The target surface that the binder covers is built mainly from β-strands, bordered by helices and loops, and it mixes hydrophobic side chains with charged and polar ones. It belongs to a cupin domain-containing protein from Bacillota, and the sequence here may be just one domain of that protein.

Target sequence: MERFEDFHFHQLRHTYTSNLLSNGAAPKDVQELLGHSDVSTTKENRIELHEKLSLTGAEISLNELPAGANVPFVHSHKENEELYEILSGNGKAIIDGEEISLSTGNWIKIAPAAKRQFFASDISGITYICIQIKENSLKHFTAEDAVIG

The binder is a 94-residue minibinder with a short N-terminal strand and two helices.

Starting sequence: SPYIEEGIEQMTEEDLRAALQILRAARAAFIDIAAELDRGYERYRAEAEEGGTDPEEVRRIAEGYENMSAFLSNAIDILLEREQIKEARLEKMQ

This is the structural model for those sequences.
Amino acid sequence: MERFEDFHFHQLRHTYTSNLLSNGAAPKDVQELLGHSDVSTTKENRIELHEKLSLTGAEISLNELPAGANVPFVHSHKENEELYEILSGNGKAIIDGEEISLSTGNWIKIAPAAKRQFFASDISGITYICIQIKENSLKHFTAEDAVIG
Amino acid sequence: SPYIEEGIEQMTEEDLRAALQILRAARAAFIDIAAELDRGYERYRAEAEEGGTDPEEVRRIAEGYENMSAFLSNAIDILLEREQIKEARLEKMQ
């Protein structure tokens, strides 16, 4: 056995990758889904759904931070705004230097350029859905775009 | 804060319907992914038993499967709970 990681996830990774790639899913999404078996209690868990759902205008991800964990970097986006809903747990976000408490049921909207980093509470984890859409890309109000019949 | 909209009581009917549509689609996708993971693991176990695969590898793959299966199962349960809360709110608004 040459490499520990390569060997014990090989078949599961291959099966899951095949399914996601049939819809054009990126390999990194599969690797995040399969995780690292040795030390994952402090790691962000994330799965992106746009390929599985055949979305062309948005990305949807489910994200989990175990208790005491945080997203490992501050980031922003060039064009995409983000809408979050906190589904379970507690934590905080630092957004452009402002600390925001997060709890179940909160909705958070973050402009593309805003620098953000999410943190789970030390006692609980936090689970949230994130929707990414190019800012200003909704040209029609949804009711006005509907075609009946 | 300009970043936070307060909970379910702040949402319009249109907001709730949009959120429900998203949560339902996500949950359906996770159910499909979990089923495919289960089938892939079943194939792995069958092949490993017939081929005499190293017991340490079998254990490690089982642990990876259990971790991923638990993550997906928990995600599905959480999504269902949040959907039910929003559905109850919508019914109250009508």

All structures and effects on binding are computed, not measured, and may be mistaken. Each design makes one edit to the parent sequence, meaning the best sequence so far, and is compared with it.

We begin with E5L, in the binder's strand. The starting binder has no reliable placement on the target, so we cannot assign contacts to its glutamate. The edit is predicted to be beneficial, and this design becomes the parent sequence. L5 lies against target W107 and K109, and its backbone hydrogen-bonds to that of W107. Leucine probably suits the indole ring and the lysine's hydrocarbon stem better than a carboxylate does, helping the two strands pair.

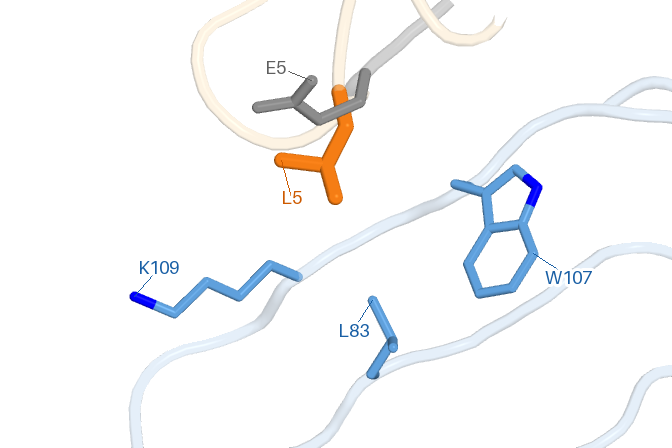
E5L is shown with target L83, W107 and K109, with the old side chain gray, the new one orange and target residues blue. Here and below, any dashes link polar atoms that lie close in one sampled model; the description keeps to bonds found in a majority of the models.

G40A adds a methyl group in the first helix, where the glycine has no lasting contact with the target. The prediction is neutral, so the parent sequence stays. The binder shifts, but the alanine finds no consistent partner either. Alanine generally favors helices more than glycine does, yet that brings no evident advantage here.

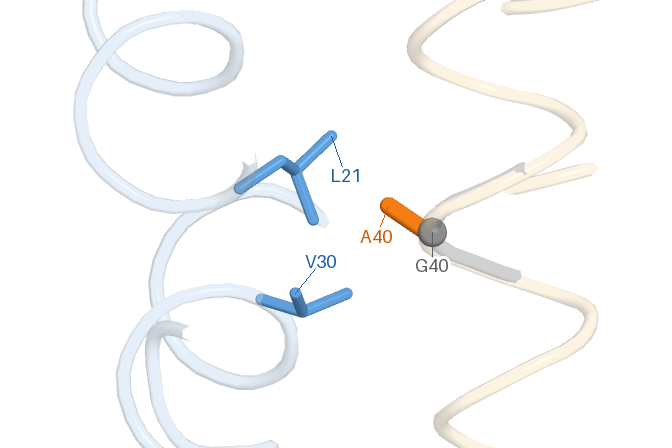
G40A appears with target L21 and V30, the old binder overlaid on the new pose.

In the second helix, F71V replaces a ring that rests on target N45, I47, L62 and E64. This design underperforms in silico and can no longer be placed with confidence. Valine is hydrophobic too, but it is probably too short to cover this patch of sheet, and its β-branching is less suited to a helix.

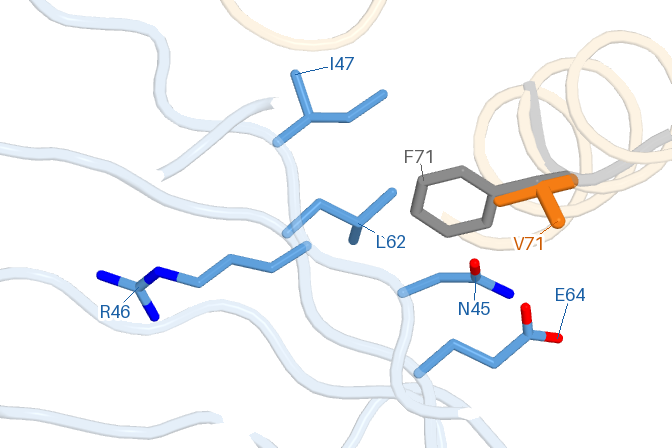
F71V is overlaid on the parent pose beside target N45, R46, I47, L62 and E64.

Farther along that helix, K86Q removes the charge from a lysine that forms a salt bridge with target E85. The edit is expected to reduce affinity, and the modelled binding geometry becomes uncertain. Glutamine can donate hydrogen bonds but cannot supply a countercharge, which suggests that the ion pair matters.

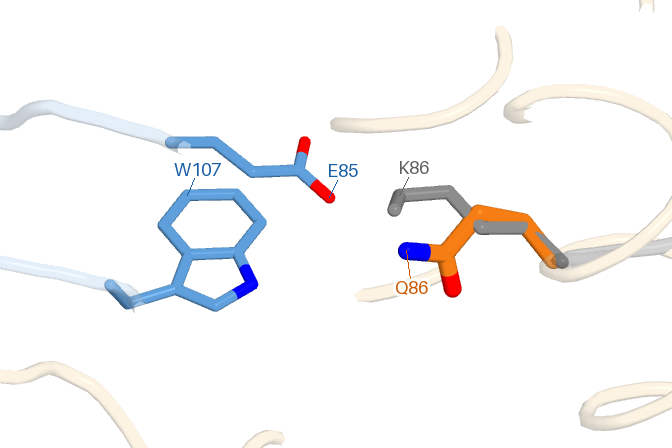
K86Q is overlaid on the parent pose beside target E85 and W107.

R60E reverses a charge in the second helix, at an arginine with no persistent target partner. The design is inferior by the score and lacks a dependable pose. Direct contacts do not explain this, although overall charge or the binder's own stability could be involved.

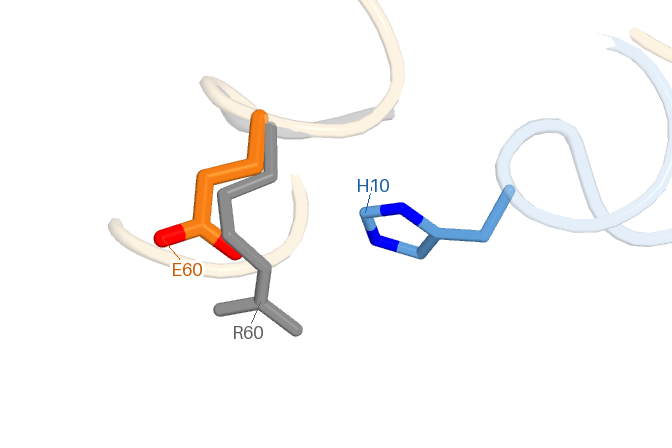
R60E is overlaid on the parent pose, with target H10 drawn.

L5D returns to the strand, where the leucine touches target W107 and K109 and pairs with the W107 backbone. It is predicted to be deleterious, and no well-defined complex remains. Both acidic residues at position 5 fare worse than leucine despite the nearby target lysine. Nonpolar packing seems to count for more than charge here, and aspartate is also a poor strand former.

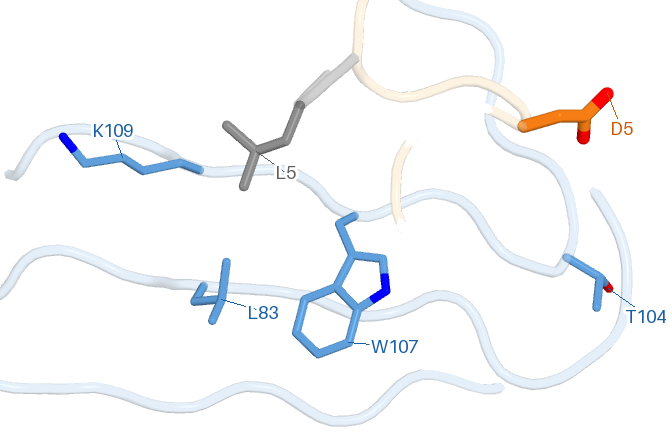
L5D is overlaid on the parent pose beside target L83, T104, W107 and K109.

N74H alters a second-helix asparagine that only grazes target E64. Lower affinity is expected, and the binder's position becomes unclear. The bulkier imidazole may fit poorly where a small amide is accommodated, though so light a contact gives little basis for an explanation.

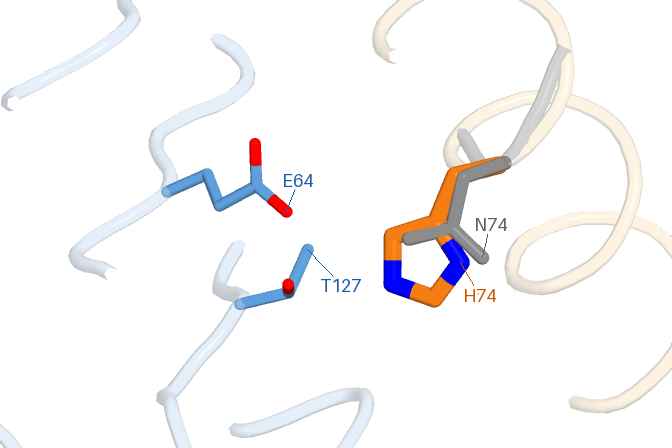
N74H is overlaid on the parent pose beside target E64 and T127.

With Y41L, we replace a first-helix tyrosine that makes no sustained contact with the target. The design underperforms in silico, with no trustworthy placement. The interface offers no reason for this, but the ring may help support the binder's own fold.

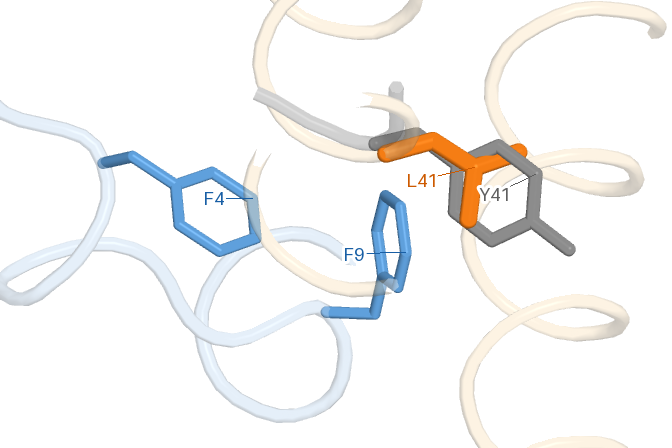
Y41L is overlaid on the parent pose, with target F4 and F9 drawn.

A25I enlarges a first-helix alanine that brushes target L53. By the score it is level with the parent sequence, and it is not kept. The isoleucine packs properly against L53, but a salt bridge between binder R82 and target E85 disappears. The gain and the loss may offset each other.

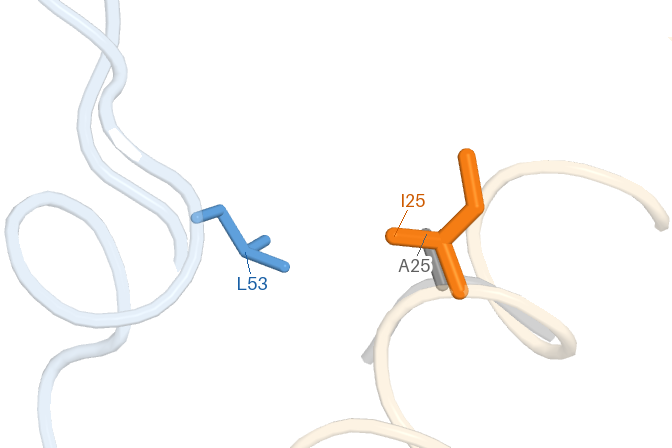
A25I appears with target L53, the old binder overlaid on the new pose.

Y3S edits the strand at a tyrosine that sits against target I95 and I100 and shares a backbone hydrogen bond with target K109. The predicted effect is deleterious, leaving the pose in doubt. Serine could make the same backbone bond, so the likelier cost is the loss of a ring that covers two isoleucines.

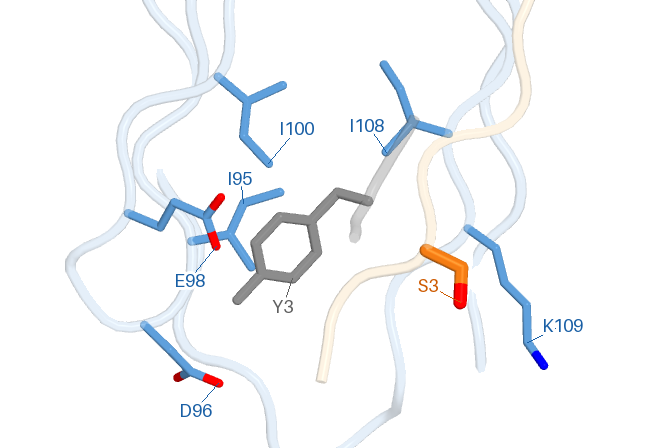
Y3S is shown with target I95, D96, E98, I100, I108 and K109.

A26F puts a ring in the first helix, where alanine lightly touches target L49 and I129. The edit is predicted to be neutral and is left behind. In a shifted pose, F26 meets target I60, I129 and I131, and its backbone hydrogen-bonds to target Y16.

The strand also changes partners. Binder P2 pairs with the backbone of target A111, while binder Y3 hydrogen-bonds to target E98 and contacts target I108. The backbone bonds from binder Y3 to target K109 and from binder L5 to target W107 are lost, as is the packing of binder I4 on target I100. One set of contacts appears to be traded for another of similar value.

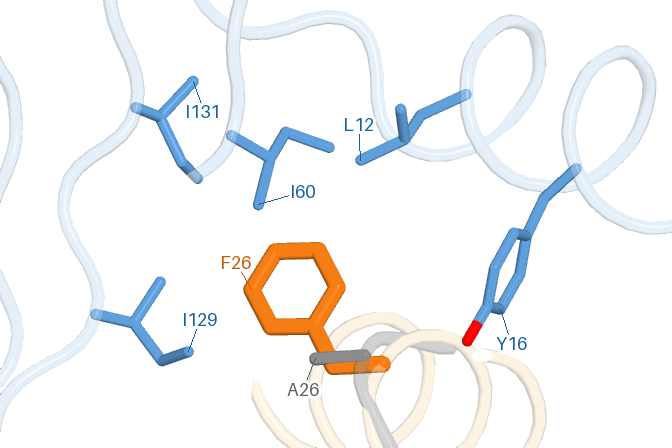
A26F appears with target L12, Y16, I60, I129 and I131, the old binder overlaid on the new pose.

F71N substitutes a polar amide for the second-helix ring that covers target N45, I47, L62 and E64. This design is inferior by the score, and its docking is unreliable. Since neither valine nor asparagine can stand in for phenylalanine, the site probably needs a broad nonpolar surface.

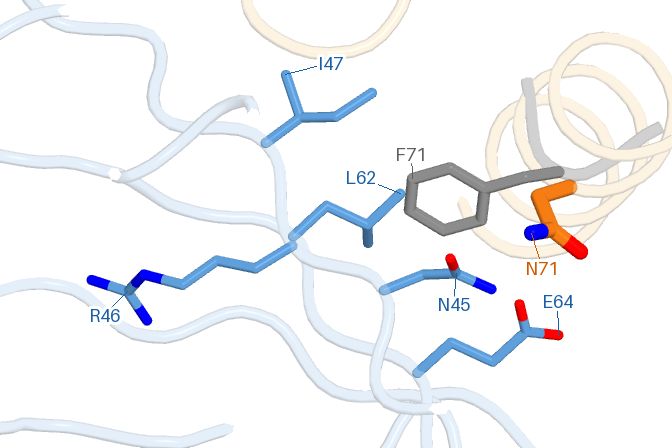
F71N is overlaid on the parent pose beside target N45, R46, I47, L62 and E64.

L23N changes a first-helix leucine that makes only glancing contact with target E85 and I129. It outperforms the parent sequence in silico by a wide margin and is carried forward alongside E5L. The asparagine itself has no regular target partner. The binder moves, and its strand makes the same exchange seen with A26F, gaining contacts with target A111, E98 and I108. That exchange brought no net benefit before, so it is unlikely to be the whole explanation. Removing a hydrophobic side chain from beside target E85 may let the helix settle more comfortably.

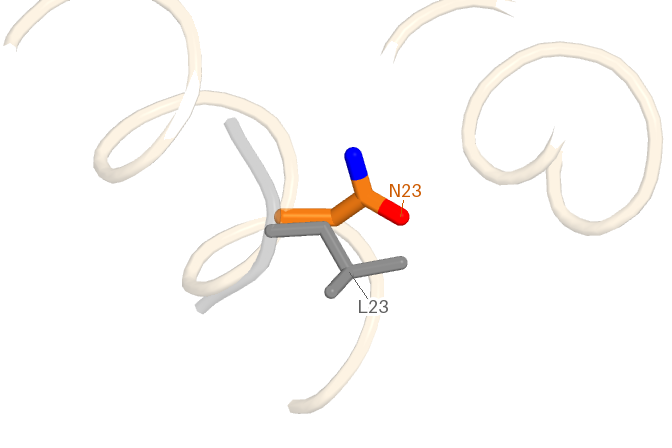
L23N appears with the old binder overlaid on the new pose and no target residue near enough to draw.

F30A trims a first-helix ring that presses on target I47, L49 and L62. The edit is expected to enhance affinity greatly, and it joins the parent sequence. The alanine just reaches L62, but binder A29 now packs against target L49 and K52, and binder L37 against target L33. Meanwhile binder M68 loses contact with target V39, and binder A75 with target L62. The ring may have acted as a wedge, holding the neighboring turns of helix off the surface. A side chain can make hydrophobic contacts and still be too large for its place.

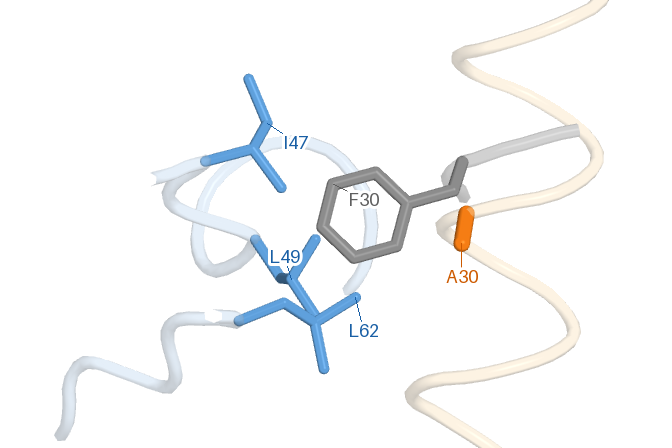
F30A is shown with target I47, L49 and L62.

E36I replaces a first-helix glutamate that leans on target L33 and forms a salt bridge with target K52. Predicted affinity is about unchanged, so glutamate stays. The isoleucine contacts target A25, while binder L37 and M68 lose their packing on target L33 and L34, respectively. Either the new contact compensates for these losses, or the old contacts, salt bridge included, contribute little.

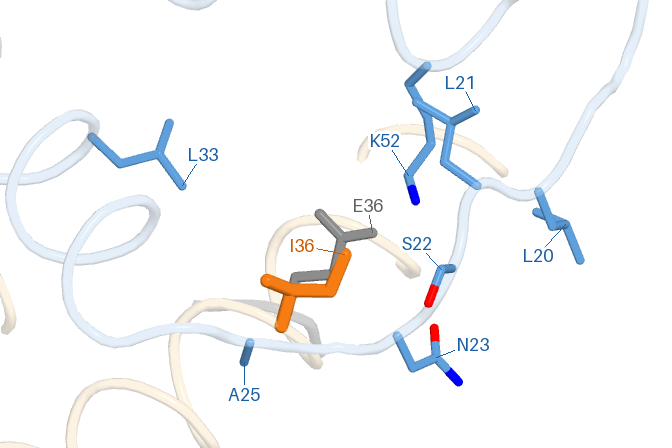
E36I is shown with target L20, L21, S22, N23, A25, L33 and K52.

One turn away, I33Y changes an isoleucine nestled against target I47 and K52. The design is comparable by the score and is not adopted. Tyrosine keeps both partners and reaches target L33, packing against it and hydrogen-bonding to its backbone. Binder D32 gains contact with target L20, and binder M68 and L72 with target I47. However, binder A29 leaves target K52, and binder N74 loses a hydrogen bond to target E64. The changes apparently balance.

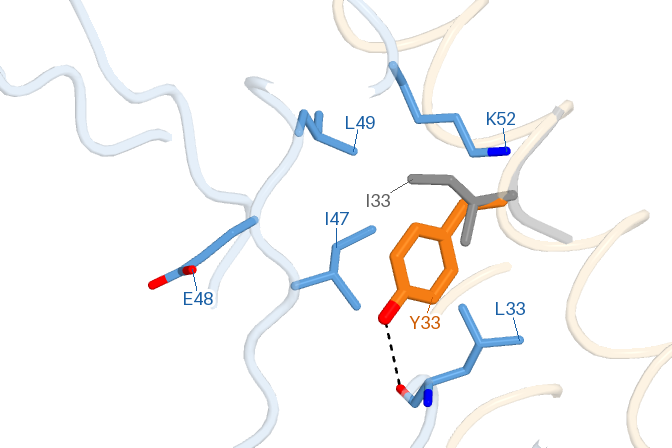
I33Y is shown with target L33, I47, E48, L49 and K52.

G40F places a ring at the first-helix glycine, which now skims target V30. The predicted effect is neutral, and the parent sequence stands. Like alanine earlier, phenylalanine finds no stable contact. The binder shifts, and its strand returns to the earlier backbone pairing of binder Y3 with target K109 and binder L5 with target W107, giving up the newer contacts with target A111, E98 and I108. This again suggests that either strand arrangement can serve.

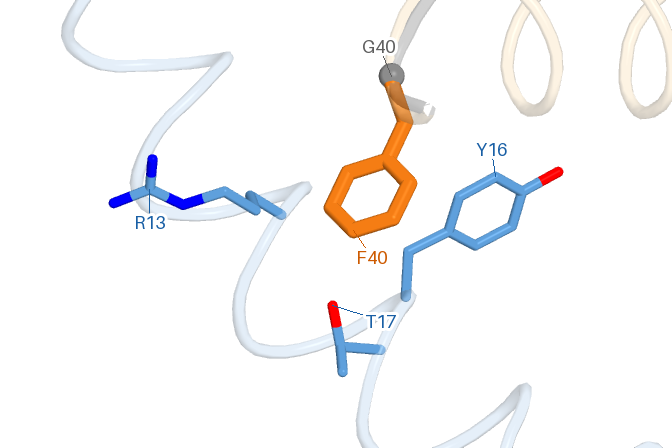
G40F appears with target R13, Y16 and T17, the old binder overlaid on the new pose.

The best design overall is E5L/L23N/F30A. It is far superior to the start by the score, and its interface is predicted with confidence.

Final sequence: SPYILEGIEQMTEEDLRAALQINRAARAAAIDIAAELDRGYERYRAEAEEGGTDPEEVRRIAEGYENMSAFLSNAIDILLEREQIKEARLEKMQ

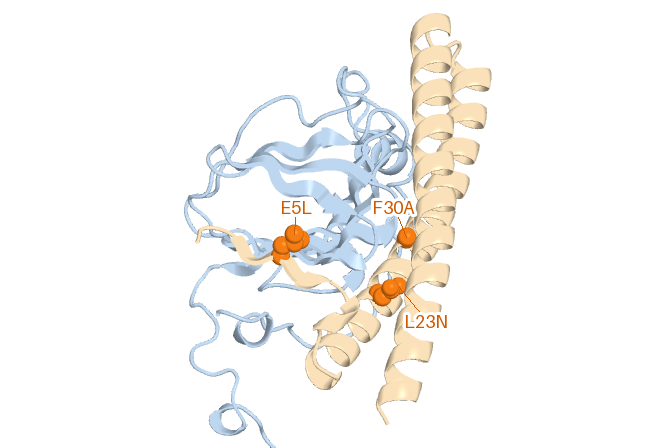
The final complex shows the target in pale blue and the binder in pale orange, with the E5L/L23N/F30A side chains as orange spheres.

The predictions favor a binder that pairs a strand with the target backbone from G105 to A111 and lays two helices across the neighboring hydrophobic surface. In the strand, they favor an aromatic residue at position 3, covering target I95, I100 and I108, and leucine over an acidic residue at position 5, which ends up against target N106. In the second helix, they favor a large ring at 71 over target I47 and L62, asparagine over histidine at 74 beside target E64, and a positive charge at 86 facing target E85. Binder I78 and L79 add packing around target L87, though no edit tests them.

In the first helix, the predictions prefer polar asparagine to leucine at 23 and small alanine to phenylalanine at 30, with binder A29, I33 and L37 providing nearby packing. Extra bulk at 25, 26, 33 or 40 brings no clear predicted gain, nor does a hydrophobic residue at 36. The edits to avoid, by these predictions, are shrinking the rings at 3 and 71, putting an acid at 5 and neutralizing 86. Binder Y41 and R60 are also best retained, since the replacements tried are predicted to be deleterious even though neither residue holds a steady contact with the target.